# Tuning an antibody against a PRC-barrel protein

An aspartate on a helix of the target, a PRC-barrel domain-containing protein, had unusually mixed company. One loop of the starting antibody Fv met it with a leucine, a backbone hydrogen bond and another negative charge.

The target sequence: MGFEAENIRDWLGKKVVDPSGSKIGDLEAVYYDTATDEPAFVTVTTGMFSGKRLVFVPLHGATVHPDHVKVTVDKDLAKDAPSIDTDGELPASDEPAIFEHYGIPAAPGTGRRLARR

The starting Fv: VH: QVQLVQSGAEVKKPGASVKVSCKASGYTFTGFFMHWVRQAPGQGLEWMGYIIPFTGNTNYHQNFKDRVTMTRDTSISTAYMELSRLRSDDTAVYYCARMLLKDGGKVGFDPWGQGTTVTVSS VL: DIVMSQSPSSLSASVGDRVTITCKSSQSVLLQSQNINYLAWYQQKPGKSPKLLIYWASNLQSGVPDRFSGSGSGTDFTLTISSLQPEDFATYYCQQVSSGTTFGQGTKLEIK

All structures and binding effects here were computed, and none has been tested at the bench. Numbering runs sequentially along each chain, without an antibody numbering scheme.

That aspartate was Asp80, in a site that also held the acidic target residues Asp74, Asp76, Asp94 and Glu100. Each design was made from, and compared with, the current lead, initially the starting Fv.

Design 1. Heavy-chain G31K replaced a CDR-H1 glycine that had no consistent contact with the target. One would expect this variant, compared with the starting Fv, to bind far more tightly. The lysine lay against target Asp76 and formed a salt bridge with Asp80, so the gain probably came from putting a polar side chain within reach of these acids. It became the current lead.

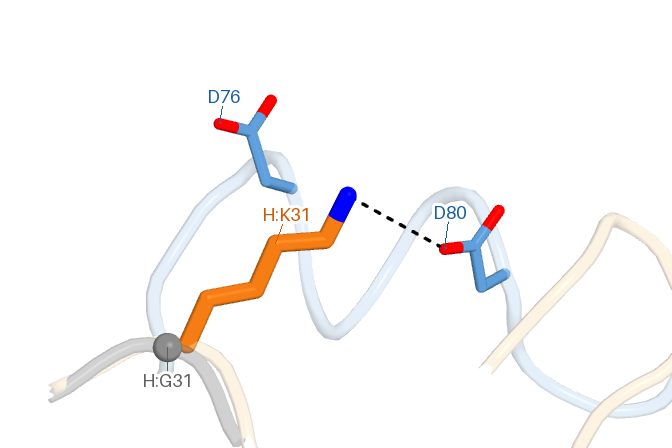
Heavy-chain G31K near target Asp76 and Asp80, with the old residue gray, the new one orange and the target's residues blue. In every panel, a dashed line is a polar contact in that particular model; only those that persist from model to model count as bonds in the text.

Design 2. Light-chain Q32S shortened a CDR-L1 glutamine that rested on target Pro91, hydrogen-bonded to Ser93 and made a backbone hydrogen bond to Asp94. Put simply, Q32S was predicted to make the antibody stick less tightly. Serine kept the backbone bond and added another hydrogen bond to Asp94, but lost Pro91 and Ser93, suggesting that reach mattered here. Glutamine stayed.

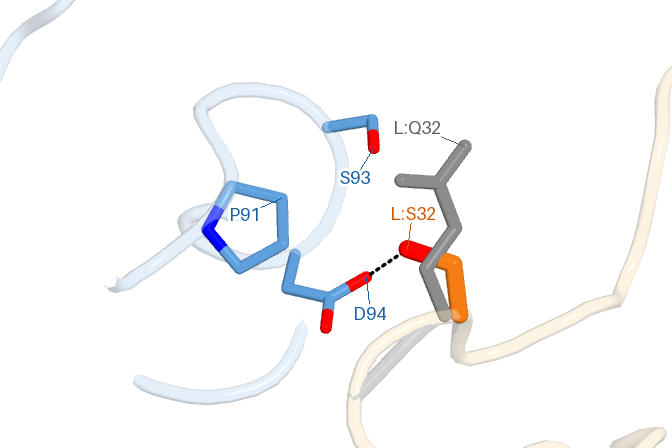
Light-chain Q32S with target Pro91, Ser93 and Asp94.

Design 3. Heavy-chain L101H changed the CDR-H3 leucine that sat against target Asp80 and His101. The thing to know about L101H is that it greatly strengthened the modeled interaction. The new histidine touched target Leu77 and Asp80 and hydrogen-bonded to the latter, likely suiting a carboxylate better than leucine could. Meanwhile, heavy-chain Lys31 traded its Asp80 salt bridge for bridges to target Asp74 and Asp76, and light-chain Ser33 lost a hydrogen bond to the target's Ser83 backbone. L101H was carried forward.

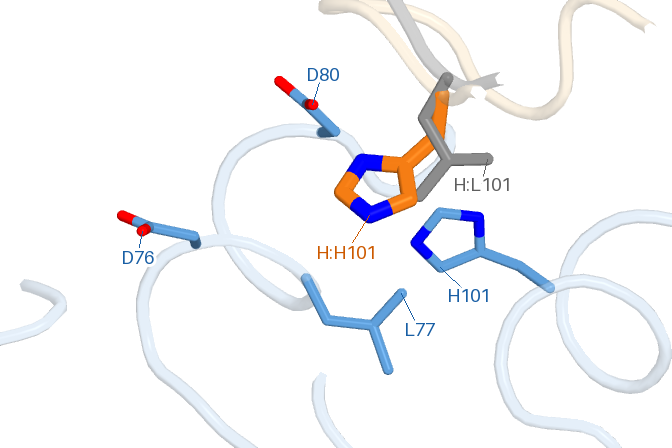
Heavy-chain L101H with target Asp76, Leu77, Asp80 and His101.

Design 4. Heavy-chain K106L removed a CDR-H3 lysine that salt-bridged to target Glu100 and bonded to its backbone, while light-chain S98F replaced a CDR-L3 serine that grazed target Ala97 and Glu100. Taken together, the pair might well bind more tightly than the current lead, the prediction suggested. Leucine settled against target Glu100 and His101, phenylalanine covered Pro96 and Ala97, and light-chain Ser33 regained its lost bond. Nonpolar contact along this helical stretch may have outweighed the salt bridge, though neither substitution could be credited separately. Both were kept.

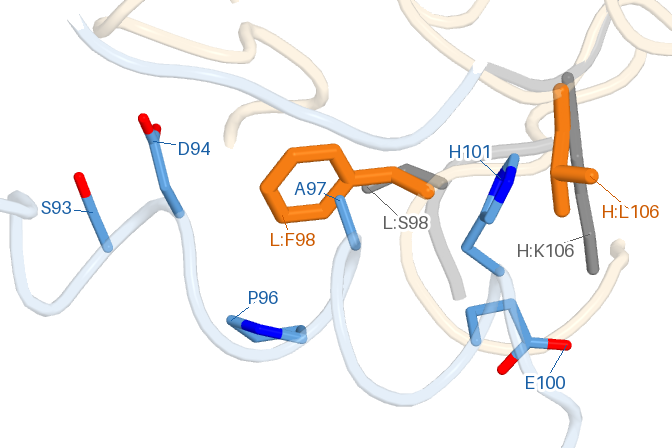
Heavy-chain K106L and light-chain S98F with target Pro96, Ala97, Glu100 and His101.

Design 5. Heavy-chain L106H exchanged that new leucine, beside target Glu100 and His101, for histidine. One would expect the variant to bind about as tightly as the current lead. Histidine kept both contacts and hydrogen-bonded to the target's His101 backbone, perhaps just repaying the cost of burying a polar ring. Leucine stayed.

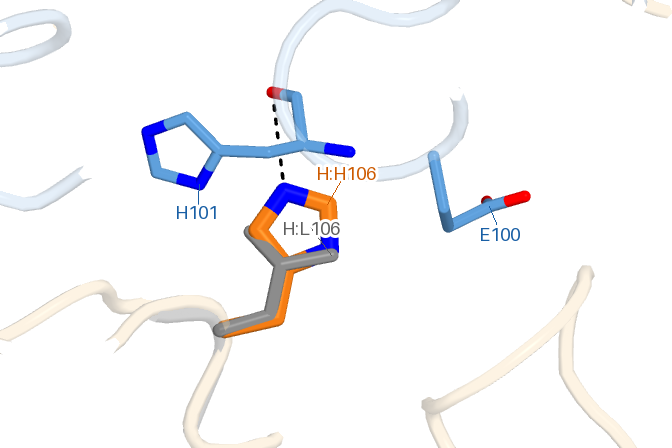
Heavy-chain L106H beside target Glu100 and His101.

Design 6. Light-chain S99G removed a CDR-L3 side chain that only brushed target Pro96 and Glu100. Put simply, the antibody was predicted to stick much as before. Glycine still skimmed Glu100, and the serine apparently had little to lose. The current lead was unchanged.

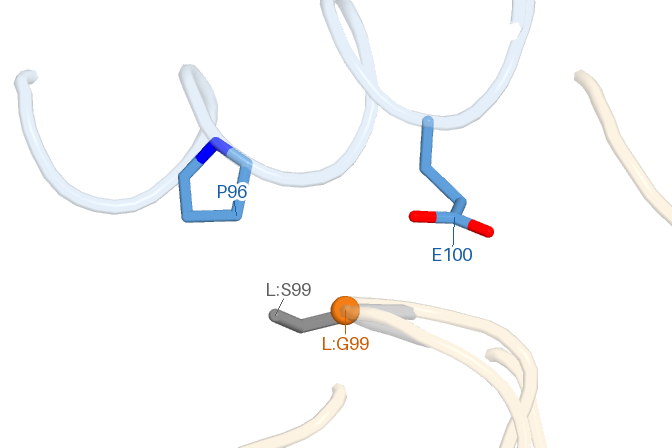
Light-chain S99G near target Pro96 and Glu100.

Design 7. Heavy-chain D103H and G105H altered two CDR-H3 residues that made backbone hydrogen bonds to target Asp80, with Asp103 also holding a like charge near it. The thing to know about this pair is that it severely weakened the predicted interaction. No reliable bound arrangement emerged. The rings may have crowded or reshaped the loop, but this design could not separate their effects. Both were dropped.

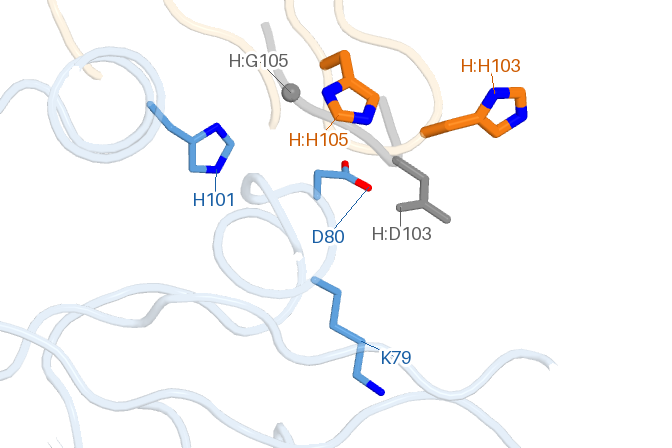
Heavy-chain D103H and G105H with target Lys79, Asp80 and His101.

Design 8. Heavy-chain H101R replaced the histidine that touched target Leu77 and hydrogen-bonded to Asp80. Taken alone, the variant might well bind as tightly as the current lead, according to the model. Arginine lay against both residues and salt-bridged to Asp80, so either kind of polar partner seemed to serve. Histidine was retained.

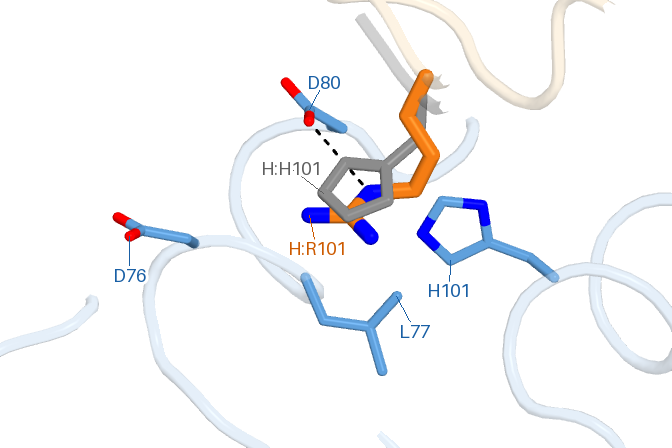
Heavy-chain H101R with target Asp76, Leu77, Asp80 and His101.

Design 9. Heavy-chain G105N added a side chain to the glycine whose backbone bonded to that of target Asp80. One would expect this variant to bind far more weakly than the current lead. It could not be placed on the target with any certainty. Glycine fits tight spaces and backbone angles that other residues resist, and the loop plausibly depended on that. Glycine stayed.

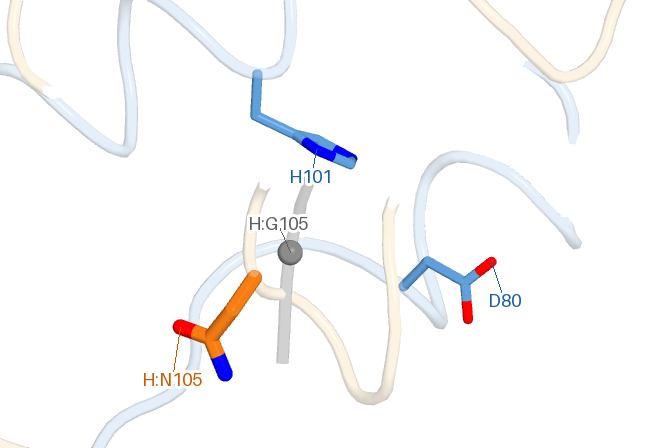
Heavy-chain G105N with target Asp80 and His101.

Design 10. Heavy-chain F54K swapped out a CDR-H2 phenylalanine resting on target Pro19. Put simply, the modeled antibody stuck about as well as before. The lysine formed a salt bridge with target Asp74 while heavy-chain Lys31 lost its own, so one lysine seemed merely to take over from another. F54K was not kept.

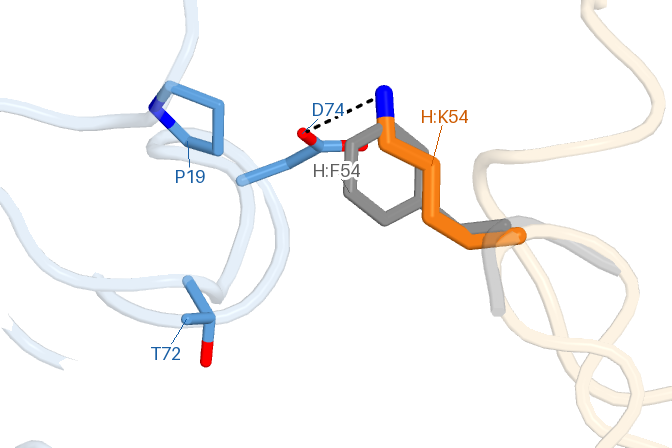
Heavy-chain F54K with target Pro19, Thr72 and Asp74.

Design 11. Heavy-chain D103Q neutralized the aspartate that sat close to target Asp80 and bonded to it through the backbone. The thing to know about D103Q is that it left the predicted interaction essentially alone. Glutamine preserved the backbone bond, and the neighboring negative charges had apparently cost little. Aspartate remained.

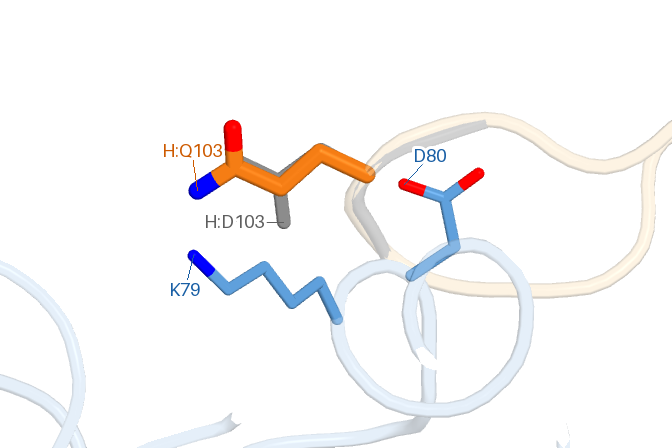
Heavy-chain D103Q beside target Lys79 and Asp80.

Design 12. Heavy-chain Y50H changed a CDR-H2 tyrosine lying against target Gly103, and light-chain L31E changed a CDR-L1 leucine touching target Pro82 and Asp94. Taken together, they might well bind far less tightly than the current lead, by this prediction. The variant had no dependable placement from which to read contacts. Glutamate may have repelled Asp94, or the smaller histidine may have lost the tyrosine's contact, but neither was tried alone. Both were discarded.

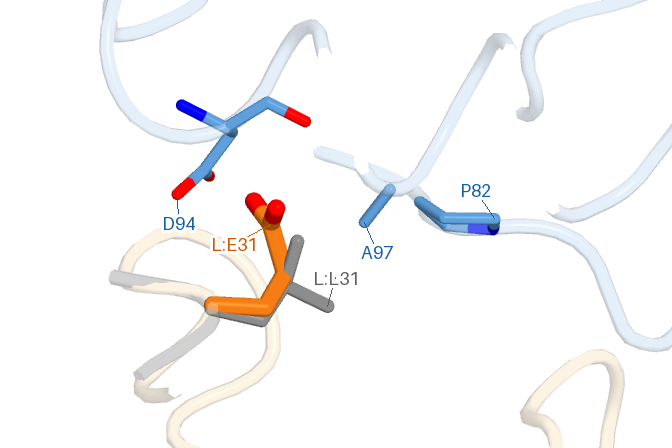
Light-chain L31E, laid onto the earlier design's pose, with target Pro82, Asp94 and Ala97.

Design 13. Heavy-chain K31S removed the lysine bridging target Asp74 and Asp76, while light-chain Q32Y replaced the glutamine contacting target Pro91 and Asp94. One would expect this variant to bind about as tightly as the current lead. Serine hydrogen-bonded to both of the lysine's partners, and tyrosine kept the Pro91 contact and the backbone bond to Asp94. A few contacts shifted elsewhere. Each newcomer may have done its predecessor's job, although a gain could have masked a loss. Neither was adopted.

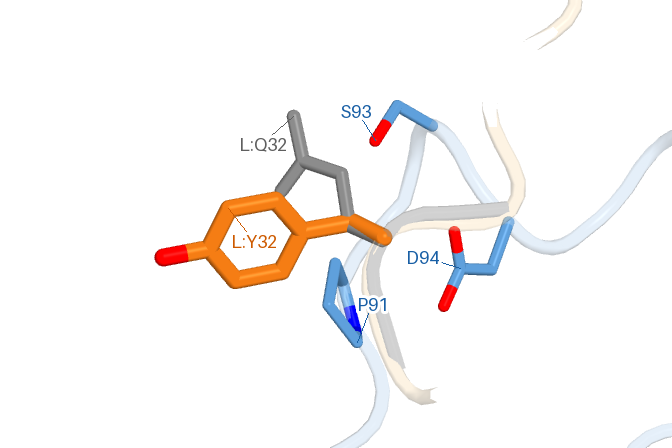
Light-chain Q32Y with target Pro91, Ser93 and Asp94.

Design 14. Heavy-chain G105R put a long, positive side chain on the glycine paired with the target's Asp80 backbone. Put simply, G105R was predicted to make the antibody stick far less tightly. No convincing complex formed in the model, despite a charge that should complement Asp80. As with asparagine, lack of room or altered loop shape was the likely cause. The current lead stood.

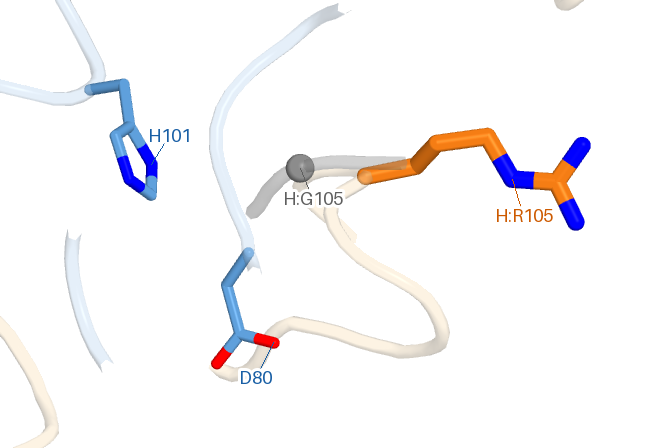
Heavy-chain G105R with target Asp80 and His101.

Design 15. Light-chain L30H replaced a CDR-L1 leucine in only glancing contact with target Asp94. The thing to know about L30H is that it scarcely changed the computed interaction. Histidine was equally marginal, probably too far from the target for its chemistry to matter. Leucine stayed.

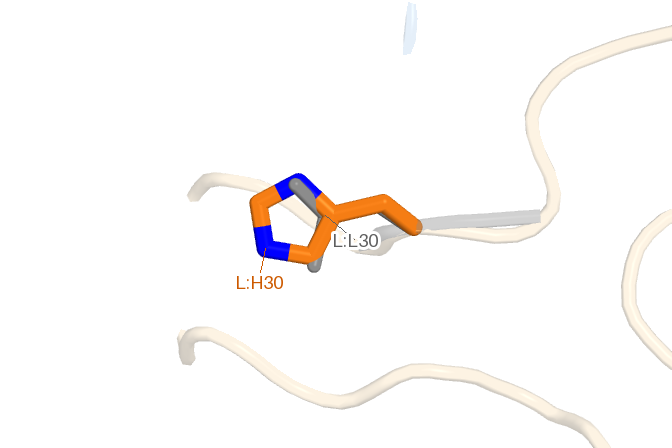
Light-chain L30H, with no target residue close enough to be drawn.

Design 16. Light-chain G100E placed an acid at a CDR-L3 glycine whose backbone hydrogen-bonded to target Glu100. Taken alone, the variant might well match the current lead in predicted affinity. The backbone bond survived, and the new carboxylate presumably kept clear of the target's. The substitution was not carried forward.

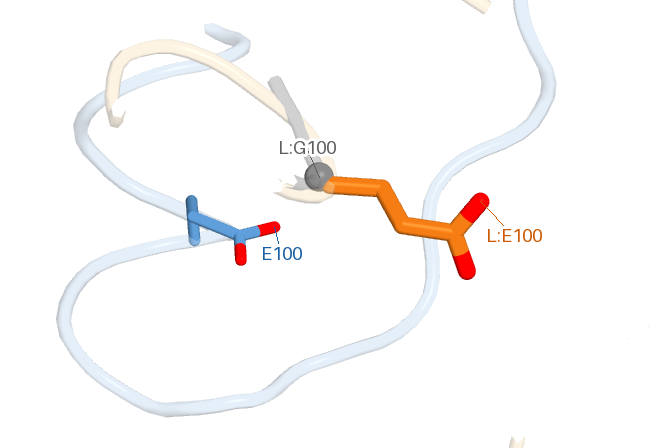
Light-chain G100E beside target Glu100.

Design 17. Heavy-chain D103I put a branched, nonpolar residue in place of the aspartate next to target Asp80. One would expect this variant to bind about as tightly as the current lead. Isoleucine made the same backbone bond to Asp80 as aspartate and glutamine, suggesting that the side chain counted for little. Aspartate was kept.

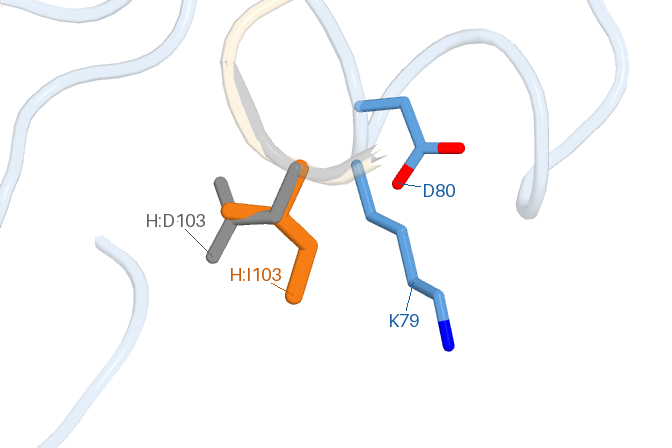
Heavy-chain D103I beside target Lys79 and Asp80.

The best overall was design 4, carrying heavy-chain G31K, L101H and K106L with light-chain S98F. Its interface was modeled with confidence, and it was predicted to bind far more tightly than the starting Fv.

Its sequence: VH: QVQLVQSGAEVKKPGASVKVSCKASGYTFTKFFMHWVRQAPGQGLEWMGYIIPFTGNTNYHQNFKDRVTMTRDTSISTAYMELSRLRSDDTAVYYCARMLHKDGGLVGFDPWGQGTTVTVSS VL: DIVMSQSPSSLSASVGDRVTITCKSSQSVLLQSQNINYLAWYQQKPGKSPKLLIYWASNLQSGVPDRFSGSGSGTDFTLTISSLQPEDFATYYCQQVFSGTTFGQGTKLEIK

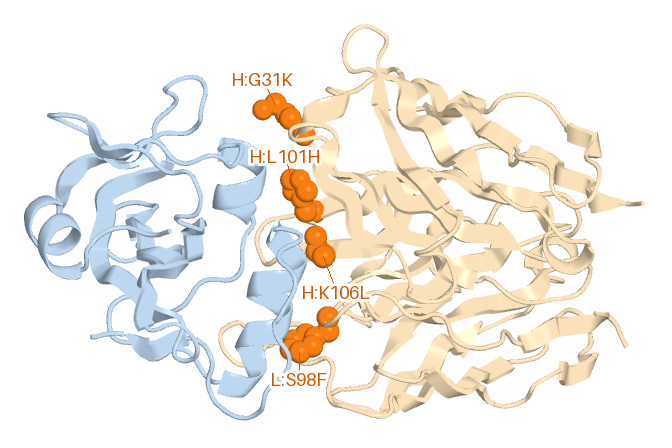
The whole final complex, with the target pale blue, the antibody pale orange and the side chains that differ from the start as orange spheres.

What did this target want from a binder? Around target Asp74, Asp76 and Asp80, the predictions favored polar partners: histidine or arginine at heavy-chain 101, and lysine at heavy-chain 31, where serine also served in a paired change. Along target Pro96 to His101, they favored leucine or histidine at heavy-chain 106 together with phenylalanine at light-chain 98. Light-chain 32 seemed to need a side chain long enough to reach target Pro91, while its CDR-L1 neighbors held target Ser83 and Asp94.

Above all, the predictions favored keeping glycine at heavy-chain 105, against the backbone of target Asp80. They also argued against serine at light-chain 32 and against combining heavy-chain Y50H with light-chain L31E. Charge alone was a poor guide on this acidic surface: adding lysine at heavy-chain 54 or removing the acid at heavy-chain 103 brought no predicted gain.